# Antibody mutations against a bacterial cupin protein

The target is a bacterial (S)-ureidoglycine aminohydrolase cupin domain-containing protein: MQTMLLDSIPPYRAEDLLSGTGENWLKILHQGEILVAIYESKPALVNIQNPFPFDEFVTVLEGQVTLTHINGQAQTYKKGDSFLVPKGFLGTWDMPEIYREMIVVKSEAFYETEG

The starting binder is an antibody Fv: VH: EVQLVESGGGLVKPGGSLKLSCAASGFTFSDYIMSWVRQTPEKRLEWVAMIMFDEKHKYYPDSVKGRFTISRDNAKNTLYLQMSSLRSEDTAMYYCARSKIFRPFDYWGQGTLVTVSA VL: DIQMTQSPASQSASLGESVTITCLASQTVDAWLAWYQQKPGKSPQLLIYAASKLADGVPSRFSGSGSGTKFSFKISSLQAEDFVSYYCQQFKKRPRTFGGGTKLEIK

Computed backbone of the complex, before any changes:
């Protein structure tokens, strides 16, 4: 696989990180009415304790993730799968191996979360 | 080699206006969020404006909102700050600075001095 | 706005010693904290991002730690060029705010 140079971003905070180091990376590919980016994480189990701020369309590029909603509903996605993380999501992201995804979001909503 | 070169600073009376420019080179300008950060004579650093890659989304702290307008021209690799209704507390060295998304300011220009004095 | 309280405002030390500078945030900034060095007459230069990650080309004698509201910046084995000013900055929430700075002086 051709490795794209990704930028290291702040790790998940310790209270959200149930396992793993929390190291993650991002590279923006396109900016317009939508934003397209590549996201990568080292293996981690992350607890999403603040509601997801926007709808996020995901395509898995490497590895797998299991999303477990706080209502107990769980789904695993693997390389080539696509799914949507709806605004307001609470639950866990379990990435048992190196994980890479392409994300698509509304640019304006994404910029409002940038500090 | 990355360069950010500010210009347009000078001496201005309270209530006056200035337009600052920042010429960028040595990197893909449109890949970066651009900001203006000022340093007061007391050496305090204050962020005063930010503009996203798209030339449209702009952000300001309350201290300058309504008086300062940030803009950029990605085709000309240039960042601007239009300042109006200037006050003595706006006296500072004004730096242009770049950042990637979710990243701090990784390169700063050398600054341009703005002095607001009666 | 998130207030950053940096201490000490000034610090004297000798070559080869270690110093630690502290920043406190008025509310959590998670790991979204940077440290800058500023030499006299120059603009700030990034040393540390994400609380603890060294920027490219920064010597390993510089380090950062902390998360949430309390952060530390340490210089081990002080060199002559290190006796300059240092600033922390949070970048979690706009407005991005800076600590008041620490001037490091040779004893």

The target's site includes a loop from Asp7 to Arg13, loop residue Glu23, strand residues between Leu26 and Gln31, and a helix from Glu108 to Thr113 that leads into Glu114 and Gly115. Numbering is sequential along each chain and follows no antibody scheme.

All structures and effects on binding here are computed estimates, untested by experiment. Each trial mutates the template, meaning the best design so far.

## Trial 1

What happens when heavy-chain Phe53 to Pro and Ile101 to Val are combined with light-chain Lys92 to Met?

Prediction: The modelled interaction gets stronger, and this variant becomes the template. Heavy-chain Pro53 still rests on target Gln31 but gives up Ile28 and Tyr111. Heavy-chain Val101 keeps the hydrophobic target residues Ile28 and Phe110 while losing Glu114. Light-chain residue 92 only grazes the target's tail in either form. Reduced packing does not explain the gain, and no single mutation can take the credit.

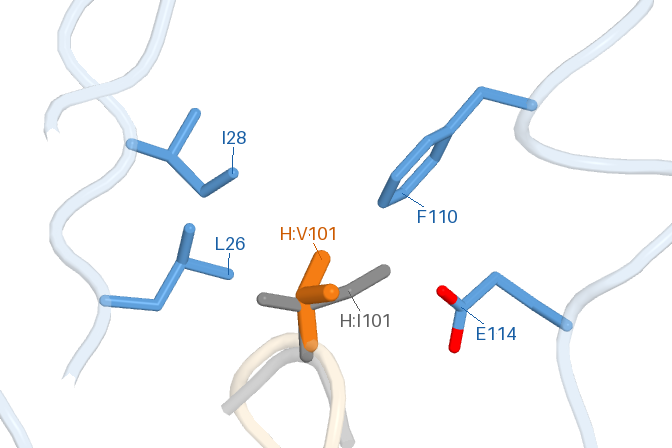
Heavy-chain Ile101 to Val, with the old side chain gray, the new one orange, and target Leu26, Ile28, Phe110 and Glu114 blue. Only one of the repeated predictions is pictured each time, with dashes for its possible hydrogen bonds; the text goes by what most predictions agree on, which may be fewer bonds.

## Trial 2

What does light-chain Trp32 to Tyr do?

Prediction: It is predicted to strengthen binding and is carried forward. Both CDR-L1 side chains lie against target Pro10. Aromatic faces pair well with proline rings, and the smaller tyrosine may fit this spot more comfortably.

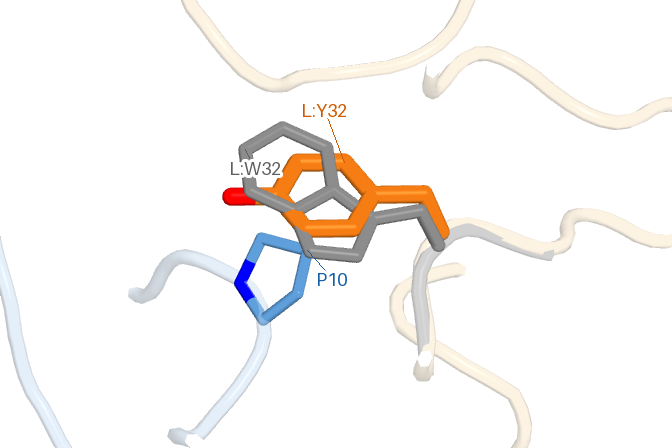
Light-chain Trp32 to Tyr beside target Pro10.

## Trial 3

How does light-chain Thr28 to Ala fare?

Prediction: It performs about the same in silico, so the template stays. This CDR-L1 threonine only brushes target Arg13, and alanine makes no lasting contact, suggesting that the position contributes little.

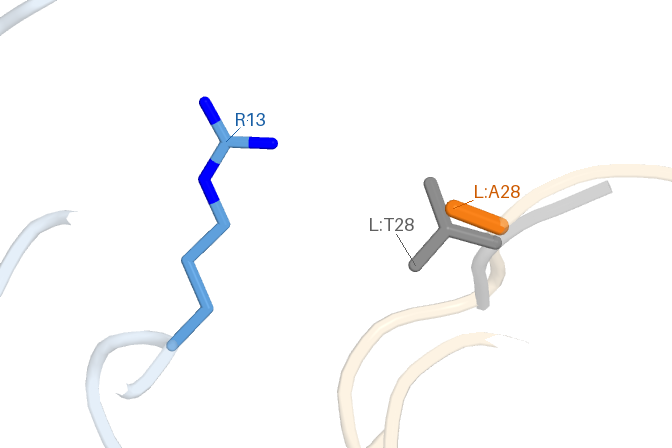
Light-chain Thr28 to Ala near target Arg13.

## Trial 4

What follows from light-chain Tyr49 to Asp?

Prediction: The modelled interaction gets weaker, and tyrosine is retained. This framework residue sits against target Ser8, which the shorter aspartate no longer steadily reaches. A salt bridge appears between light-chain Asp30 and target Arg13, but apparently cannot offset the lost packing.

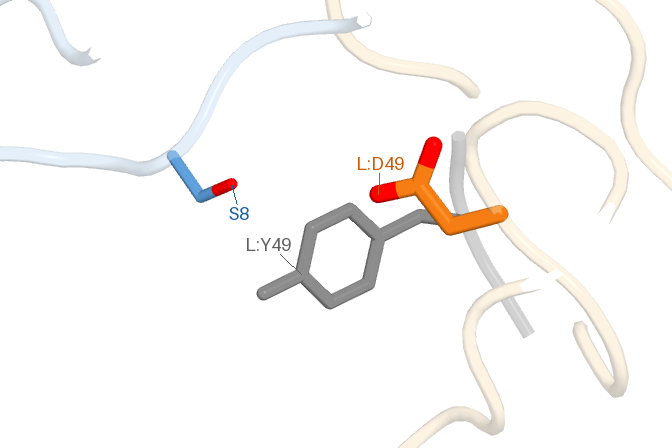
Light-chain Tyr49 to Asp with target Ser8.

## Trial 5

How do heavy-chain His57 to Glu, light-chain Tyr49 to Asn and light-chain Met92 to Arg perform together?

Prediction: They greatly underperform the template in silico and are dropped. In CDR-H2, histidine leans on target Glu108 and Tyr111; glutamate keeps the latter contact but brings negative charge close to Glu108. Light-chain Asn49 loses target Ser8, and light-chain Arg92 lacks the backbone hydrogen bond that methionine makes to target Gly115 in the current template. Repulsion and lost contacts may both matter, despite an added hydrogen bond from heavy-chain Arg103 to target Ser8.

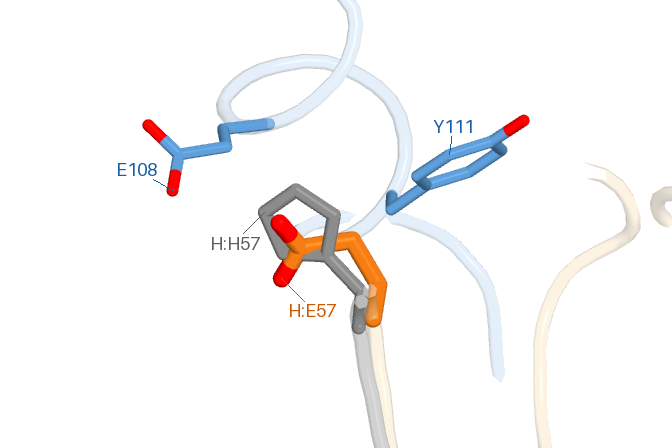
Heavy-chain His57 to Glu beside target Glu108 and Tyr111.

## Trial 6

What is the effect of light-chain Ala31 to Val, Tyr32 to Ile and Arg96 to Ser?

Prediction: The set is predicted to weaken binding sharply and is not kept. In the template, light-chain Ala31 and Tyr32 cover target Pro11 and Pro10, while light-chain Arg96 forms a salt bridge with target Glu114 and a hydrogen bond to the Gly115 backbone. The variant cannot be placed reliably, so its contacts are unknown. Losing the ring and the positive charge are both plausible causes.

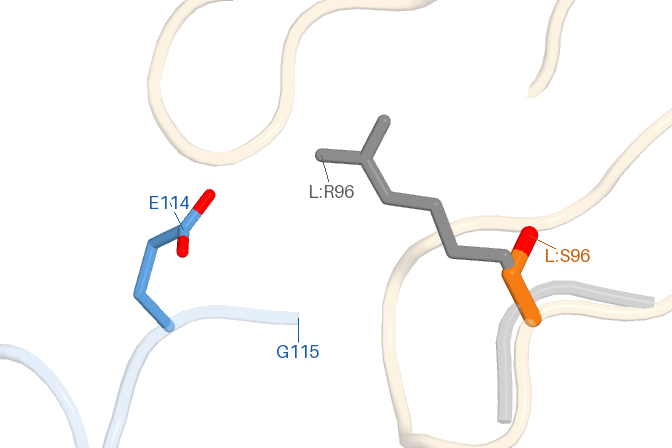
Light-chain Arg96 to Ser, with the variant laid onto the template's pose, near target Glu114 and Gly115.

## Trial 7

What if heavy-chain Lys100 to Pro accompanies light-chain Ala31 to His and Arg96 to Asn?

Prediction: The modelled interaction gets much weaker, leaving the template unchanged. Proline loses the salt bridge to target Asp7, and asparagine loses arginine's hold on target Glu114 and Gly115. The backbone hydrogen bond from heavy-chain Phe102 to target Glu114 also disappears, while histidine still meets target Pro11. Removing positive partners for the target's acids is a likely cause, though the mutations are not tested separately.

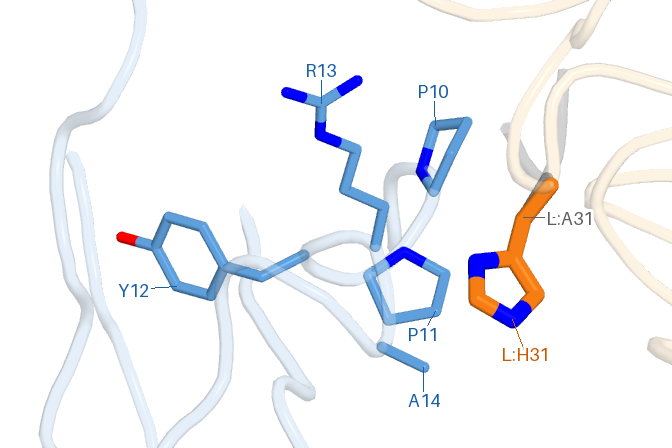
Light-chain Ala31 to His alongside target Pro10 through Ala14.

## Trial 8

How does heavy-chain Arg103 to Lys compare with the template?

Prediction: It underperforms in silico, so arginine stays. Both CDR-H3 residues are positive and hydrogen-bond to the backbone of target Ser8, so the contacts do not explain the difference. Arginine's broader guanidinium group may offer better geometry.

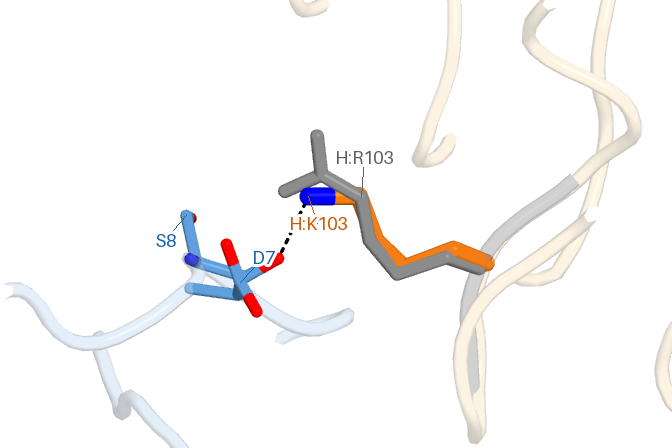
Heavy-chain Arg103 to Lys near target Asp7 and Ser8.

## Trial 9

What happens with light-chain Tyr32 to Leu?

Prediction: Binding is predicted to weaken greatly, and the mutation is discarded. Leucine still touches target Pro10, but light-chain Phe91 loses that proline, light-chain Ala31 loses target Pro11, and heavy-chain Phe102 stops packing against target Glu114. Heavy-chain Ile33 gains contact with target Glu114, and light-chain Asp30 pairs with target Arg13. A branched side chain may support the surrounding packing less well than a flat ring.

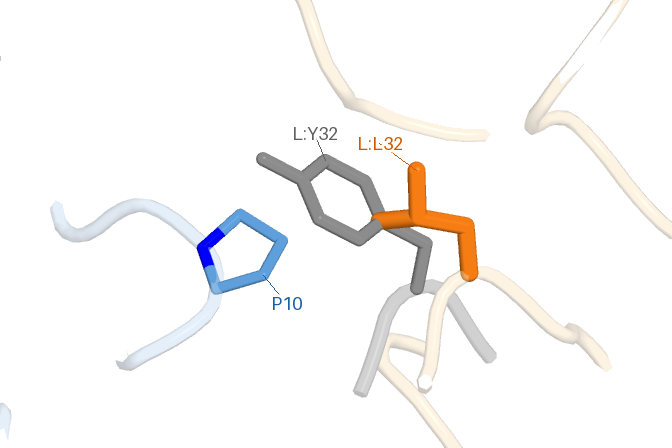
Light-chain Tyr32 to Leu beside target Pro10.

## Trial 10

What does heavy-chain Asp31 to Ser change?

Prediction: The modelled interaction is essentially unchanged, and the template stands. Either CDR-H1 residue only skims target Gln31, so the charge here seems unimportant. Light-chain Lys53 gains contact with target Ser8 without evident benefit.

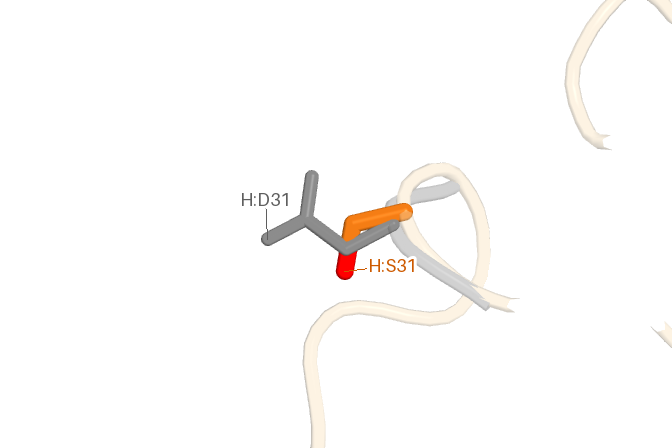
Heavy-chain Asp31 to Ser, with no target residue close enough to be drawn.

## Trial 11

How does light-chain Tyr32 to Arg fare?

Prediction: It underperforms in silico, and tyrosine remains. Arginine keeps the contact with target Pro10. Elsewhere, light-chain Asp30 gains a salt bridge to target Arg13, while light-chain Arg94 loses its bridge to target Glu114. The flat guanidinium may partly imitate a ring, which would fit a smaller setback than with leucine.

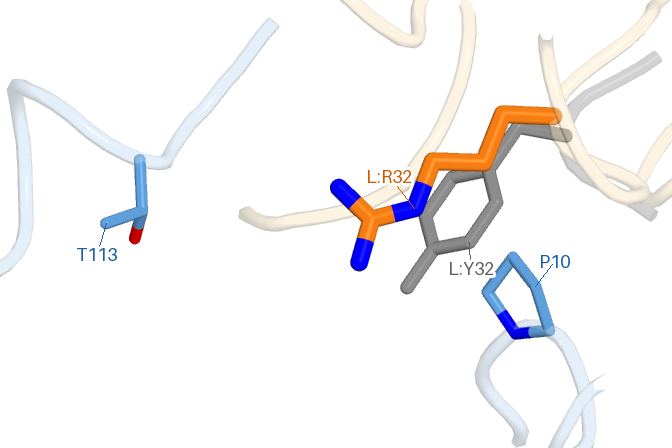
Light-chain Tyr32 to Arg with target Pro10 and Thr113.

## Trial 12

What comes of heavy-chain Met52 to Leu, Pro53 to Phe and Arg103 to Gly?

Prediction: The modelled interaction gets far weaker, and none is adopted. In CDR-H2, leucine and phenylalanine preserve the contacts with target Tyr111 and Gln31. Glycine has no side chain to reach the target Ser8 backbone. Hydrogen bonds do appear from heavy-chain His57 to target Glu108 and from light-chain Lys53 to target Ser8. Trial 8 makes the missing arginine a suspect, but its share is unresolved.

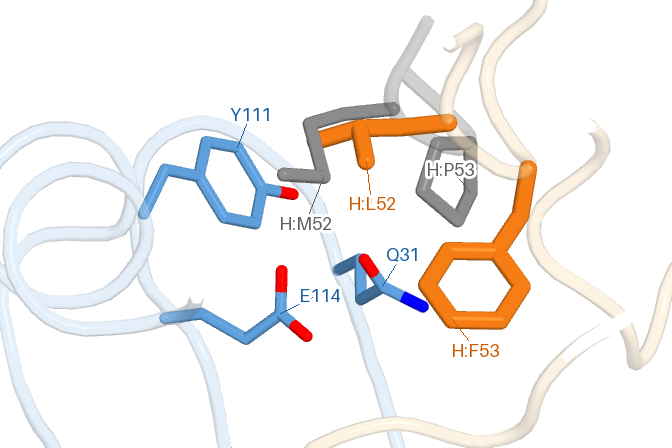
Heavy-chain Met52 to Leu and Pro53 to Phe near target Gln31, Tyr111 and Glu114.

## Trial 13

What is the effect of heavy-chain Phe102 to Arg?

Prediction: It outperforms the template in silico and takes its place. At this CDR-H3 position, phenylalanine nestles among target Ile9, Leu26, Phe110 and Glu114. Arginine gives up Leu26 but keeps Ile9, Phe110 and the backbone hydrogen bond to Glu114. It adds a salt bridge to target Glu114 and hydrogen bonds to the side chain and backbone of Thr113.

Heavy-chain Ile33 and Met52 also settle against target Glu114, while light-chain Arg94 loses its salt bridge there. Arginine probably suits this mixed surface because its hydrocarbon stem can pack while its charged tip finds polar partners.

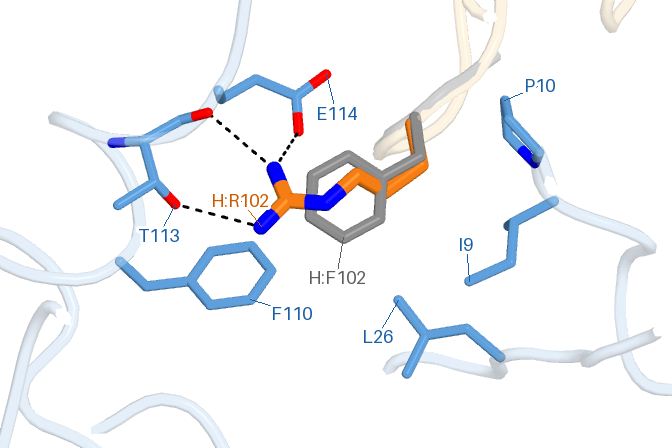
Heavy-chain Phe102 to Arg among target Ile9, Leu26, Phe110, Thr113 and Glu114.

## Trial 14

How do heavy-chain Lys100 to Arg, Arg102 to Pro and Arg103 to Gln act together?

Prediction: They are predicted to weaken binding severely and are set aside. Heavy-chain Arg100 preserves the salt bridge to target Asp7, and heavy-chain Gln103 still bonds to the target Ser8 backbone. Proline retains only target Ile9, losing Phe110, Thr113 and Glu114; it has neither a charge nor a backbone NH to donate. Heavy-chain Ile33 and Met52 also lose target Glu114. These losses are a plausible cause, though the flanking mutations may contribute.

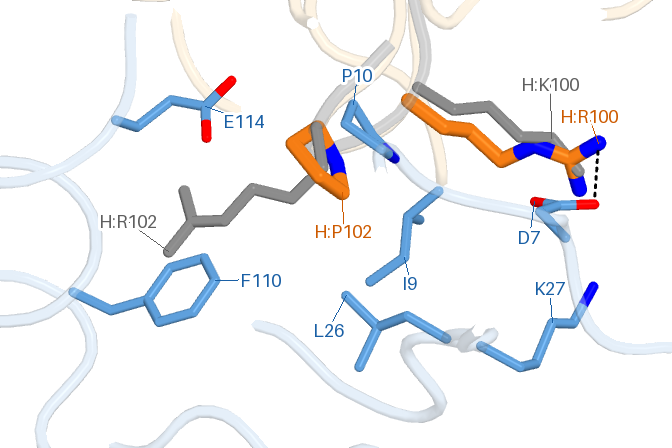
Heavy-chain Arg102 to Pro and Lys100 to Arg with target Asp7, Ile9, Lys27, Phe110 and Glu114.

## Trial 15

What if heavy-chain Arg102 to Phe joins light-chain Asp30 to Glu and Lys93 to Met?

Prediction: The modelled interaction gets weaker, so the template holds. Phenylalanine regains target Leu26 but forfeits the Thr113 hydrogen bonds and the Glu114 salt bridge. Light-chain residue 30 still lies against target Arg13, and light-chain residue 93 still grazes target Gly115. Undoing trial 13 probably explains much of the decline.

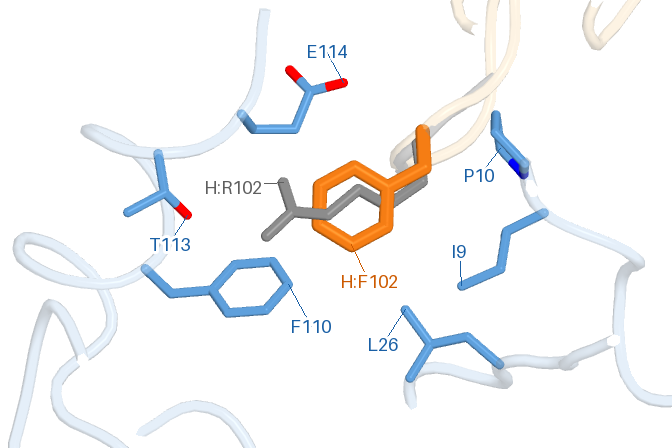
Heavy-chain Arg102 to Phe among target Ile9, Leu26, Phe110, Thr113 and Glu114.

## Trial 16

What does light-chain Arg94 to Tyr do?

Prediction: It underperforms by a wide margin in silico and is not kept. This CDR-L3 arginine hydrogen-bonds to the backbones of target Tyr111 and Glu114 and rests on Gly115. The variant's placement is too uncertain to assign contacts, but tyrosine presumably cannot reproduce arginine's reach and hydrogen bonding.

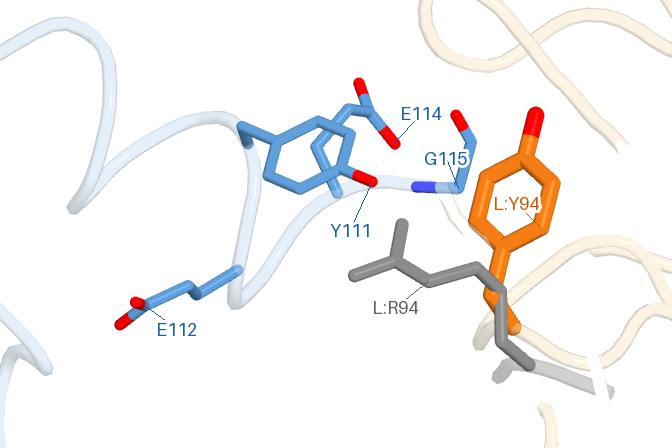
Light-chain Arg94 to Tyr near target Tyr111, Glu112, Glu114 and Gly115.

## The resulting design

The best design overall comes from trial 13: VH: EVQLVESGGGLVKPGGSLKLSCAASGFTFSDYIMSWVRQTPEKRLEWVAMIMPDEKHKYYPDSVKGRFTISRDNAKNTLYLQMSSLRSEDTAMYYCARSKVRRPFDYWGQGTLVTVSA VL: DIQMTQSPASQSASLGESVTITCLASQTVDAYLAWYQQKPGKSPQLLIYAASKLADGVPSRFSGSGSGTKFSFKISSLQAEDFVSYYCQQFMKRPRTFGGGTKLEIK

It far outperforms the start in silico, with a confidently modelled interface. It carries heavy-chain Phe53 to Pro, Ile101 to Val and Phe102 to Arg, plus light-chain Trp32 to Tyr and Lys92 to Met.

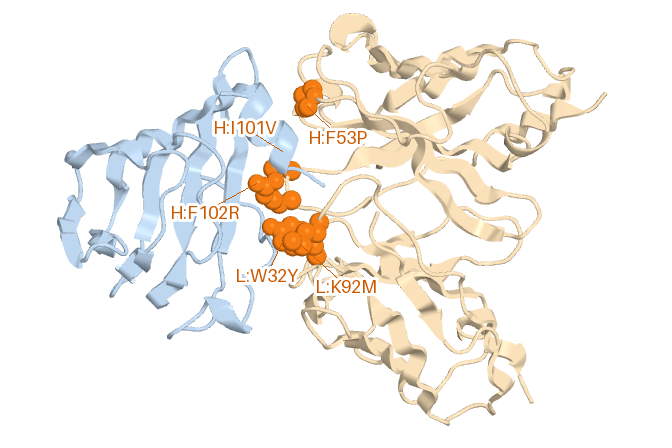
The whole final complex, with the target pale blue, the binder pale orange, and side chains that differ from the start as orange spheres.

## What this target wants

The predictions favor arginines around the target's helix end and acidic tail. Heavy-chain Arg102 and light-chain Arg96 pair with target Glu114, while light-chain Arg94 bonds to the nearby backbone.

Along the target loop, they favor light-chain Tyr32 on Pro10, ahead of tryptophan, arginine or leucine, with light-chain Tyr49 and heavy-chain Arg103 at target Ser8. Heavy-chain Lys100 supplies positive charge for target Asp7, and heavy-chain Val101 supplies nonpolar packing for target Ile28 and Phe110. These last two positions, like light-chain 96, are varied only in combinations, so their individual weight is less certain.

Light-chain 28 and heavy-chain 31 tolerate the small residues tried. The predictions argue against shortening the contacting tyrosines or replacing the interface arginines, even with lysine at heavy-chain 103. More tentatively, they disfavor proline at heavy-chain 100 or 102 and an acidic side chain beside target Glu108.